Scientist: The target is mitochondrial succinate dehydrogenase assembly factor 2 from Dictyostelium discoideum: MFKSIKQIKSSIGFITTNTTRRNFCSNKIGGFTIKNVEDESKIKINNEISEIEKLRKKLLYQSKERGMLENDLLLGSFATLNIHKLTESQLRDYNLLLQQPDPDIFNWILKKAEVPEEFETEVLKLVQHHCKNDPLGYTRK

The starting binder is a nanobody: QVQLVETGGGLVQPGGSLRLSCTASGFTIDGYFMNWVRQAPGKGLEWLSGILTALDKSYYADSVKGRFTISRDNAKNTLYLQMNSLQPDDTAVYFCAKPESILHFILSGGLEYEYWGQGTQVTVSS

The two are predicted to dock like this:
């Protein structure tokens, strides 16, 4: 469970913790050293999974609670359907997008205005696609 | 065949309350953004309220916020509008409506819909 998540390995930057004593085991014996490093790595991996999941919950809430009905409908439906599928990098890009003024977001996600380079991200393209293709899929041919 | 049927309109005194119902057939309202709109005599359409299950949210025009409540009963495939504190300016034909898509709703400013009911008359008069 905790050991196989590739994103977590790239985001850990780990092996050490500032937490003393409780998490520390003796490093004097090679097997114990390996065991101690593995235990600290698991703690850091679990903390980063927890922070990523907190970010998903925050962004889902923020997508549904805009100051514009239009953005509630478009961003809220996007997040409801897709937030669980977004990578950590996409979540961070989405977070930055959602910090922008709602009129700007609206114009960018509907392609009514040119998107600043820093917001030309994969997640923006996913949102734009979502908006164009009926967010809840009730358009039929 | 798709059909929306509104009921529950009538004559009410200022300050009174009414509850409108809209029963759908030919589709399941649970999957869609469902709306109430009205048309006062000699006026254009006015969007009042919408509900979307996927967001677990209801939305209101400023003119009715705090007085009207949209809800649904999926088992009965029925949309409701509870209207409180009614005033003469609320006199209109009330329709439930389903837009073709969320994008079409947004781009039309809440004025274009794929399906409508026949409407139910609400008259607020002393």
């Amino acid at each position: 469970m905790f050991k196989s998540i590739k994103q977590i390995k790239s985001s850990i930057g780990f092996i050490t913790t500032n937490t003393t004593r409780r998490n520390f085991c003796s490093n004097k014996i090679g097997g114990f050293t390996i065991k101690n490093v593995e235990d600290e790595s698991k703690i850091k991996i679990n903390n980063e999974i927890s922070e990523i999941e907190k970010l998903r919950k925050k962004l889902l809430y923020q997508s549904k609670e805009r100051g514009m009905l239009e953005n509630d409908l478009l961003l809220g439906s996007f997040a409801t359907l897709n937030i669980h599928k977004l990578t950590e990098s996409q979540l961070r890009d989405y977070n930055l997008l959602l910090q922008q003024p709602d009129p700007d977001i609206f114009n960018w996600i509907l392609k009514k205005a040119e998107v600043p380079e820093e917001f030309e991200t994969e997640v923006l393209k996913l949102v734009q696609h979502h908006c164009k293709n009926d967010p809840l899929g009730y358009t039929r041919k | 065949q798709v059909q929306l049927v509104e009921t529950g309109g009538g004559l009410v005194q200022p300050g009174g309350s009414l509850r409108l119902s809209c029963t759908a057939s030919g589709f399941t309202i649970d999957g869609y953004f469902m709306n109430w709109v009205r048309q006062a005599p000699g006026k254009g359409l006015e969007w009042l309220s919408g509900i979307l299950t996927a967001l677990d949210k209801s939305y209101y025009a400023d003119s009715v916020k705090g007085r009207f409540t949209i809800s649904r009963d999926n088992a009965k495939n029925t949309l409701y509008l509870q209207m409180n504190s009614l005033q003469p300016d609320d006199t209109a034909v009330y329709f439930c409506a389903k837009p073709e898509s969320i994008l079409h709703f947004i781009l039309s400013g809440g004025l274009e819909y794929e399906y409508w009911g026949q409407g139910t008359q609400v008259t607020v008069s002393s």

Both are numbered sequentially, without an antibody scheme. Where do they meet?

Colleague: Around the target's helical Leu69 and Leu73, which the binder covers with Phe33 in CDR1, Leu55 and Tyr59 in CDR2, Ile102, Phe105 and Ile106 in CDR3, and framework Trp47. Binder Lys57 pairs with target Glu65 and Asp72, and all three CDRs reach the target loop around Leu136 and Tyr138. All structures and binding effects here are computed and would need testing by experiment.

Scientist: What does K98L/I102M/L103I in CDR3 do?

Colleague: The modelled interaction gets weaker, so the starting design remains the incumbent. Binder residue 98 trades target Tyr138 for Arg140, residue 102 loses Pro135 and Tyr138, and residue 103 moves from Leu110 to Pro135. The new packing may not compensate for the old.

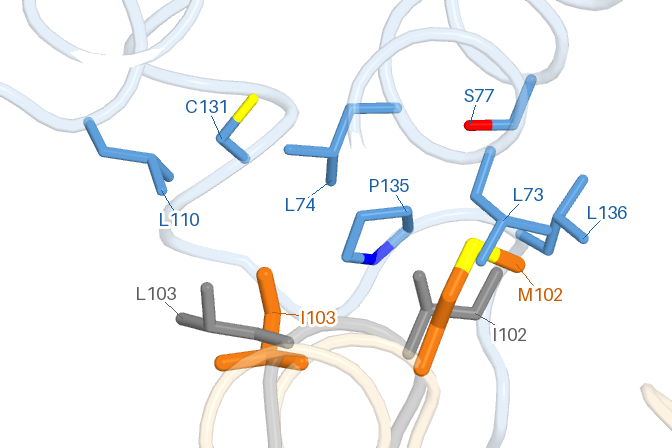
I102M and L103I near target Leu73, Leu110 and Pro135, with old side chains gray, new ones orange and target residues blue. These views use one predicted model apiece and draw its polar contacts as dashes; a bond that most other predictions lack is treated as absent in the text.

Scientist: And F33I/E100Y/I102L?

Colleague: The predicted effect is neutral, and the incumbent stays. Binder Ile33 preserves the contact with target Leu73 and the backbone hydrogen bond to Tyr138. Binder Leu102 loses Tyr138, but Ile33, Pro99 and Ser101 now lie against that ring, perhaps compensating. Position 100 remains peripheral.

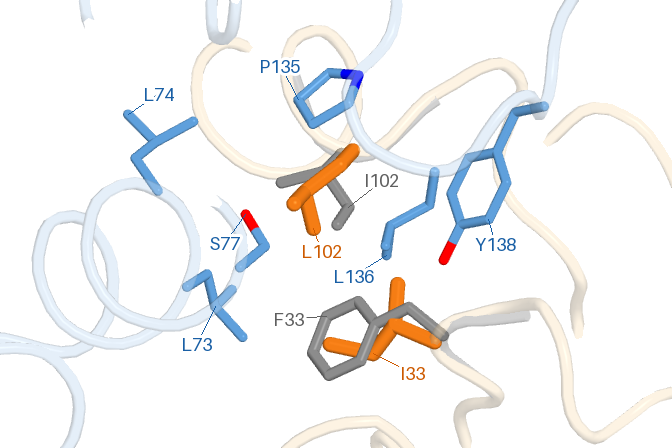
I102L and F33I beside target Leu73, Leu136 and Tyr138.

Scientist: How does L55F/I102L/L111G fare?

Colleague: This mutant is a far poorer predicted binder. Binder Phe55 leaves target Leu73 and Gly76 for Tyr138, Leu102 slips off target Pro135 and Leu136, and the nanobody shifts. Position 111 has no lasting contact either way. The ring at 55 may be too bulky to sit against the helix.

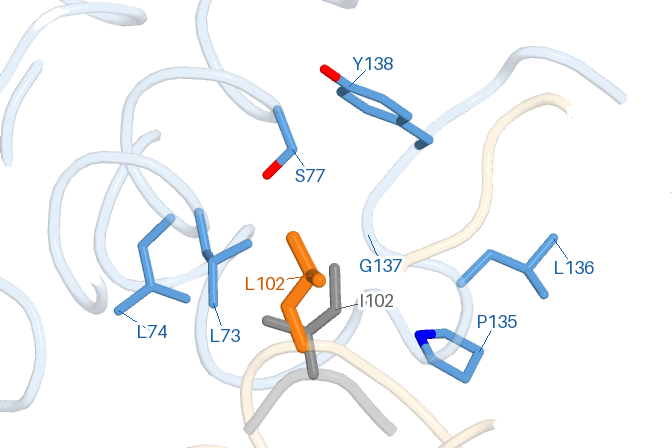
I102L among target Leu73, Pro135, Leu136 and Gly137.

Scientist: What about G31E/L55I/I102L?

Colleague: The modelled interaction gets stronger, making this the incumbent. Binder Ile55 retains target Lys64, Leu73 and Gly76, Leu102 gives up only Tyr138, and Glu31 just grazes Leu136. The binder's unchanged Leu52 now reaches target Leu73, which may improve hydrophobic packing, but no single edit can take the credit.

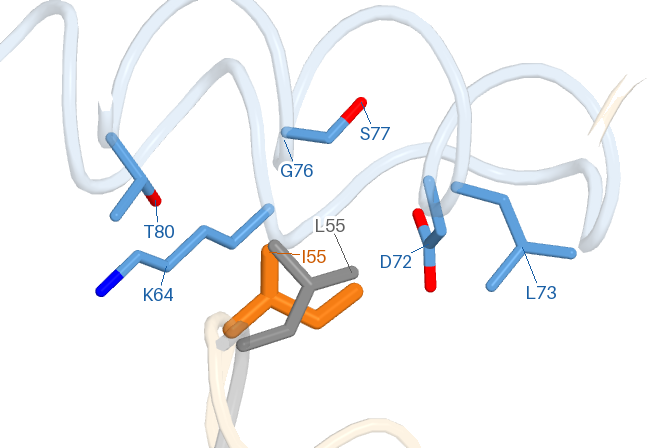
L55I against target Lys64, Leu73 and Gly76.

Scientist: What happens with I55S/Y59I/S101Q?

Colleague: The predicted effect is strongly negative. The binder's small, polar Ser55 loses the isoleucine's packing, and Ile59 lacks the hydroxyl that bonded to target Asp72. The binder moves, and its Lys57 also loses Asp72. Binder Gln101 swaps contact with target Asp134 for a hydrogen bond to the Asn133 backbone, apparently too little in return.

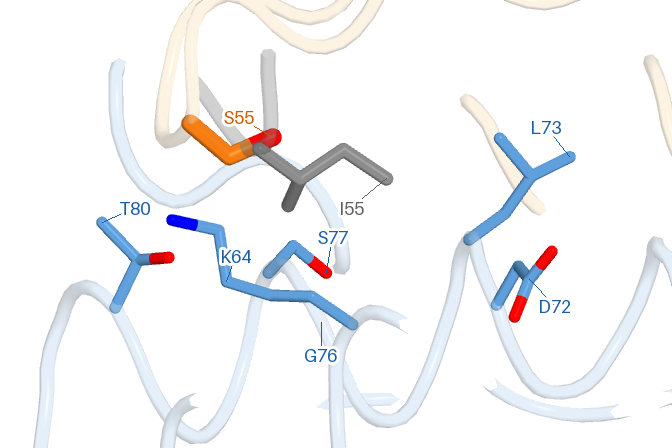
I55S near target Lys64, Gly76 and Thr80.

Scientist: How does A54G/I55L/L102I compare?

Colleague: It is computed to be unfavorable. Positions 55 and 102 regain their starting residues with similar packing, while Gly54 loses alanine's backbone hydrogen bond to target Thr80. The binder settles differently, its Tyr59 no longer hydrogen-bonded to target Asp72. Glycine's flexibility may loosen CDR2.

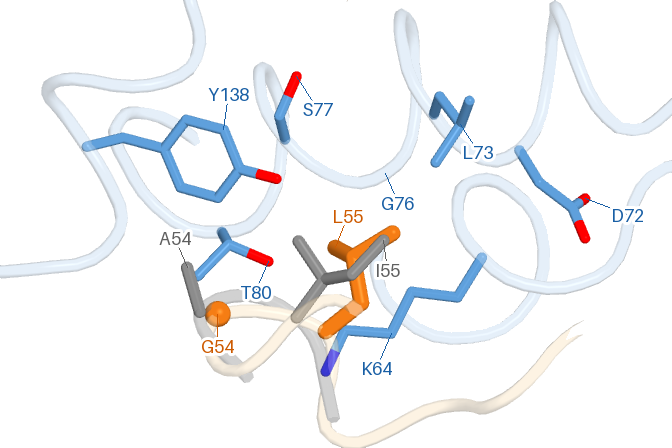
I55L and A54G near target Gly76 and Thr80, with the old binder overlaid on the new pose.

Scientist: And E31T/S58T/G110D?

Colleague: That gives a poorer predicted binder. None of these positions has firm contact before or after, so their own contacts don't explain it. Elsewhere, binder Tyr32 and Leu102 lose target Leu136, and binder Leu103 loses target Leu110, suggesting an indirect effect on loop shape.

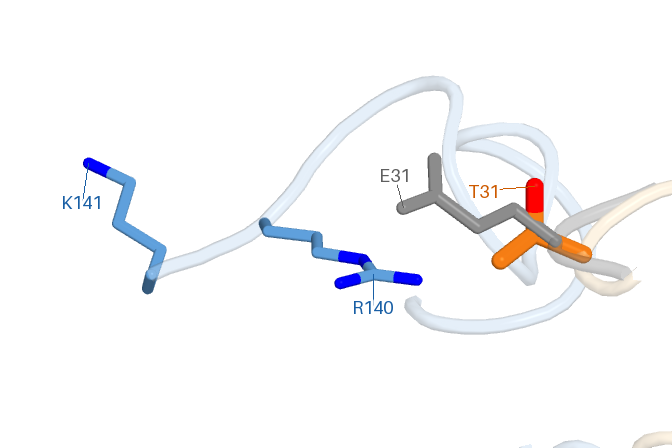
E31T with target Arg140 and Lys141.

Scientist: What comes of F33W/K57N/I106Q?

Colleague: The modelled interaction gets much weaker, and the binder's placement is too uncertain to describe new contacts. In the incumbent, Phe33 rests on target Leu73, Lys57 pairs with Glu65 and Asp72, and Ile106 nestles among target Glu70, Leu73, Leu74 and Phe106. Added bulk, lost charge and a polar group in a largely hydrophobic patch could each contribute.

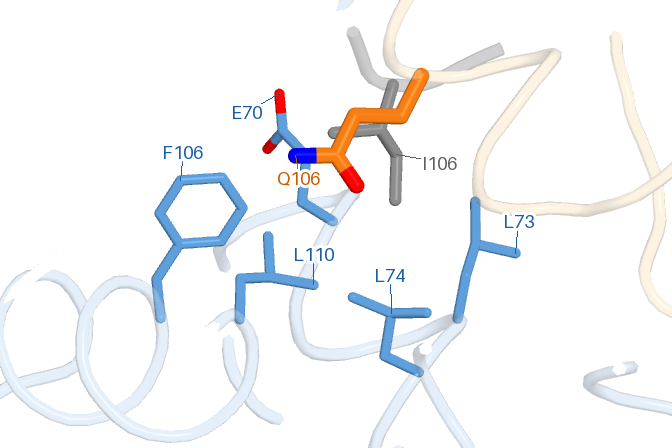
I106Q with target Glu70, Leu73, Leu74 and Phe106.

Scientist: What does Y59I/L103D/Y115V do?

Colleague: It is computed to be highly unfavorable. Binder Ile59 keeps target Leu69 but loses Asp72. Binder Asp103 leaves target Leu110 for Cys131, probably a costly place for a charge, and Val115 loses a faint contact with target Tyr138. Both mutants carrying Y59I fare badly, though neither isolates it.

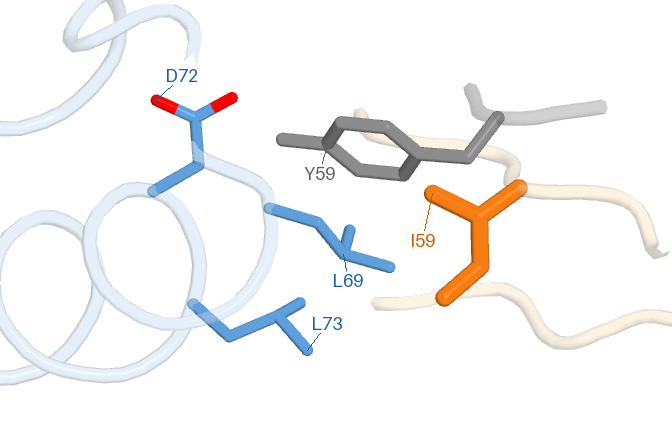
Y59I beside target Leu69, Asp72 and Leu73.

Scientist: How about Y32V/L103V/F105L?

Colleague: The predicted effect is large and negative. Binder Phe105 covered target Leu69 and Leu73, whereas Leu105 holds neither. Binder Val103 still reaches target Leu110, but Val32 and the unchanged Leu102 lose Leu136. The smaller side chains seem to leave the hydrophobic surface less well covered.

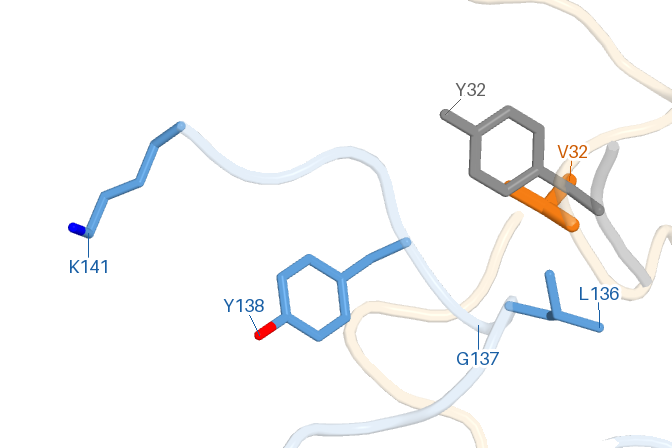
Y32V along target Leu136, Gly137 and Tyr138.

Scientist: And F33W/A54H/L102F?

Colleague: This is a much poorer predicted binder. Binder Trp33 and Phe102 keep their partners, while His54 exchanges the hydrogen bond to target Thr80 for one to Thr139. The nanobody is displaced, separating its Leu52 from target Leu73 and breaking its Lys57 salt bridge to Asp72. The larger rings may crowd the interface.

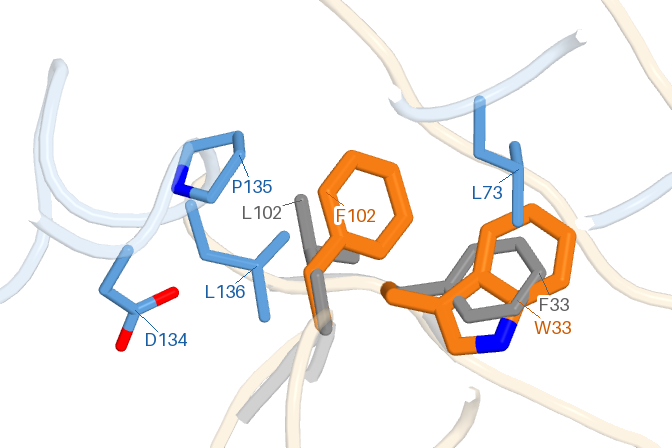
L102F and F33W near target Leu73, Pro135 and Leu136, with the old binder overlaid on the new pose.

Scientist: What happens with A54L/I55L/L102I?

Colleague: The modelled interaction gets slightly stronger, and this becomes the incumbent. Binder Leu54 replaces the backbone bond to target Thr80 with packing across Ser77, Thr80, Leu81 and Leu136. Binder Leu55 and Ile102 add backbone hydrogen bonds to target Lys64 and Asp134, respectively. The earlier A54G/I55L/L102I differs only at 54, so leucine is favored over glycine there, plausibly because it fills the space between helix and loop.

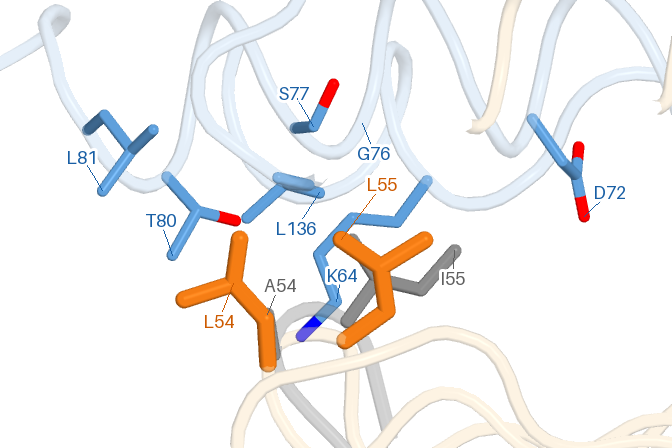
I55L and A54L among target Lys64, Ser77, Thr80, Leu81 and Leu136.

Scientist: How does L52F/K57L/Y59E fare?

Colleague: The predicted effect is sharply negative. Binder Leu57 cannot form the salt bridges to target Glu65 and Asp72, and Glu59 puts a negative charge beside Asp72, where tyrosine offered a hydrogen bond. Binder Phe52 keeps target Leu136, so the charge mismatch looks the likelier cause.

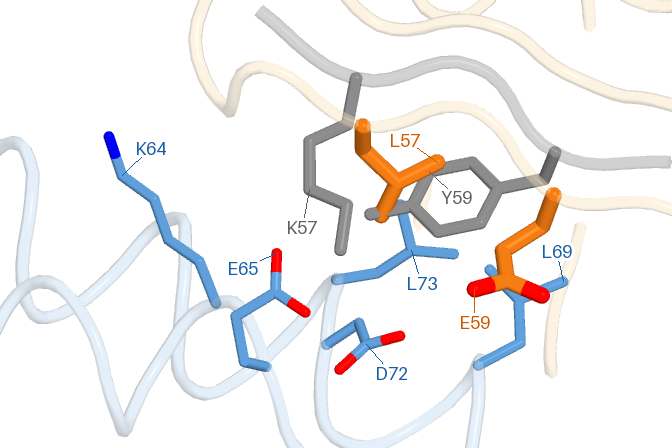
K57L and Y59E facing target Glu65, Leu69 and Asp72.

Scientist: What about L55I/I102L/H104S?

Colleague: It is computed to be favorable and becomes the incumbent. Binder Ile55 keeps target Lys64 and Gly76 but loses Leu73, which binder Leu52 picks up. Binder Leu102 still spans target Leu73 and Leu136. The backbone bonds from 55 and 102 disappear, and position 104 has no stable contact before or after, so the contacts don't readily explain the gain.

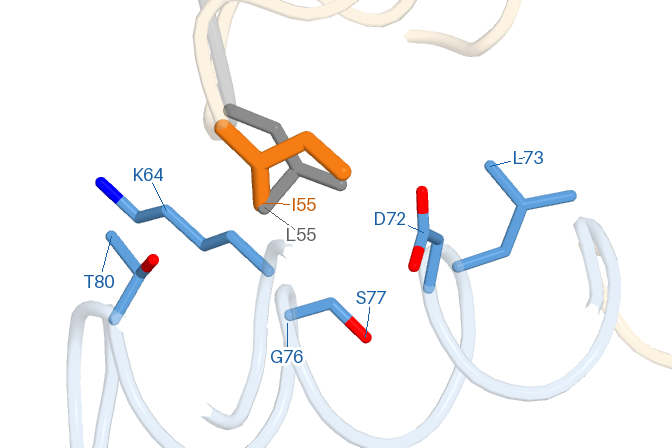
L55I beside target Lys64, Leu73 and Gly76.

Scientist: Which design is best overall?

Colleague: This incumbent, carrying G31E/A54L/L55I/I102L/H104S, is a far better predicted binder than the start and has a confidently modelled interface: QVQLVETGGGLVQPGGSLRLSCTASGFTIDEYFMNWVRQAPGKGLEWLSGILTLIDKSYYADSVKGRFTISRDNAKNTLYLQMNSLQPDDTAVYFCAKPESLLSFILSGGLEYEYWGQGTQVTVSS

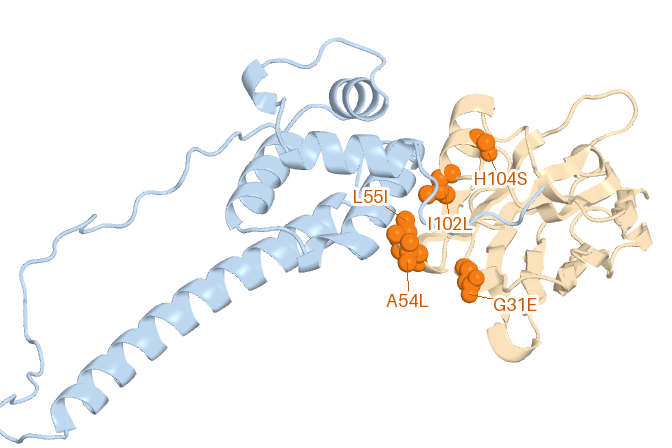
The whole final complex, with the target pale blue, the binder pale orange and side chains that differ from the start as orange spheres.

Scientist: So what does this target want from a binder?

Colleague: The predictions favor hydrophobic cover over the target's Leu69, Leu73, Leu110 and Leu136. On the binder, that means aromatics at 32, 47 and 105, leucine at 52, 54 and 103, and isoleucine at 106. Phe33 serves well, though one mutant tolerates isoleucine there. Ile55 and Leu102 appear together in both clear gains, each time with another edit. Beside this patch, the predictions favor a positive Lys57 and a hydrogen-bonding Tyr59 facing the target's acidic Glu65 and Asp72.

Because the edits come in groups, the cautions are inferences. On the binder, avoid glycine at 54, serine or phenylalanine at 55, larger rings at 33 and 102, polar side chains at 103 and 106, loss of the ring at 105 or the charge at 57, and an acidic residue next to target Asp72.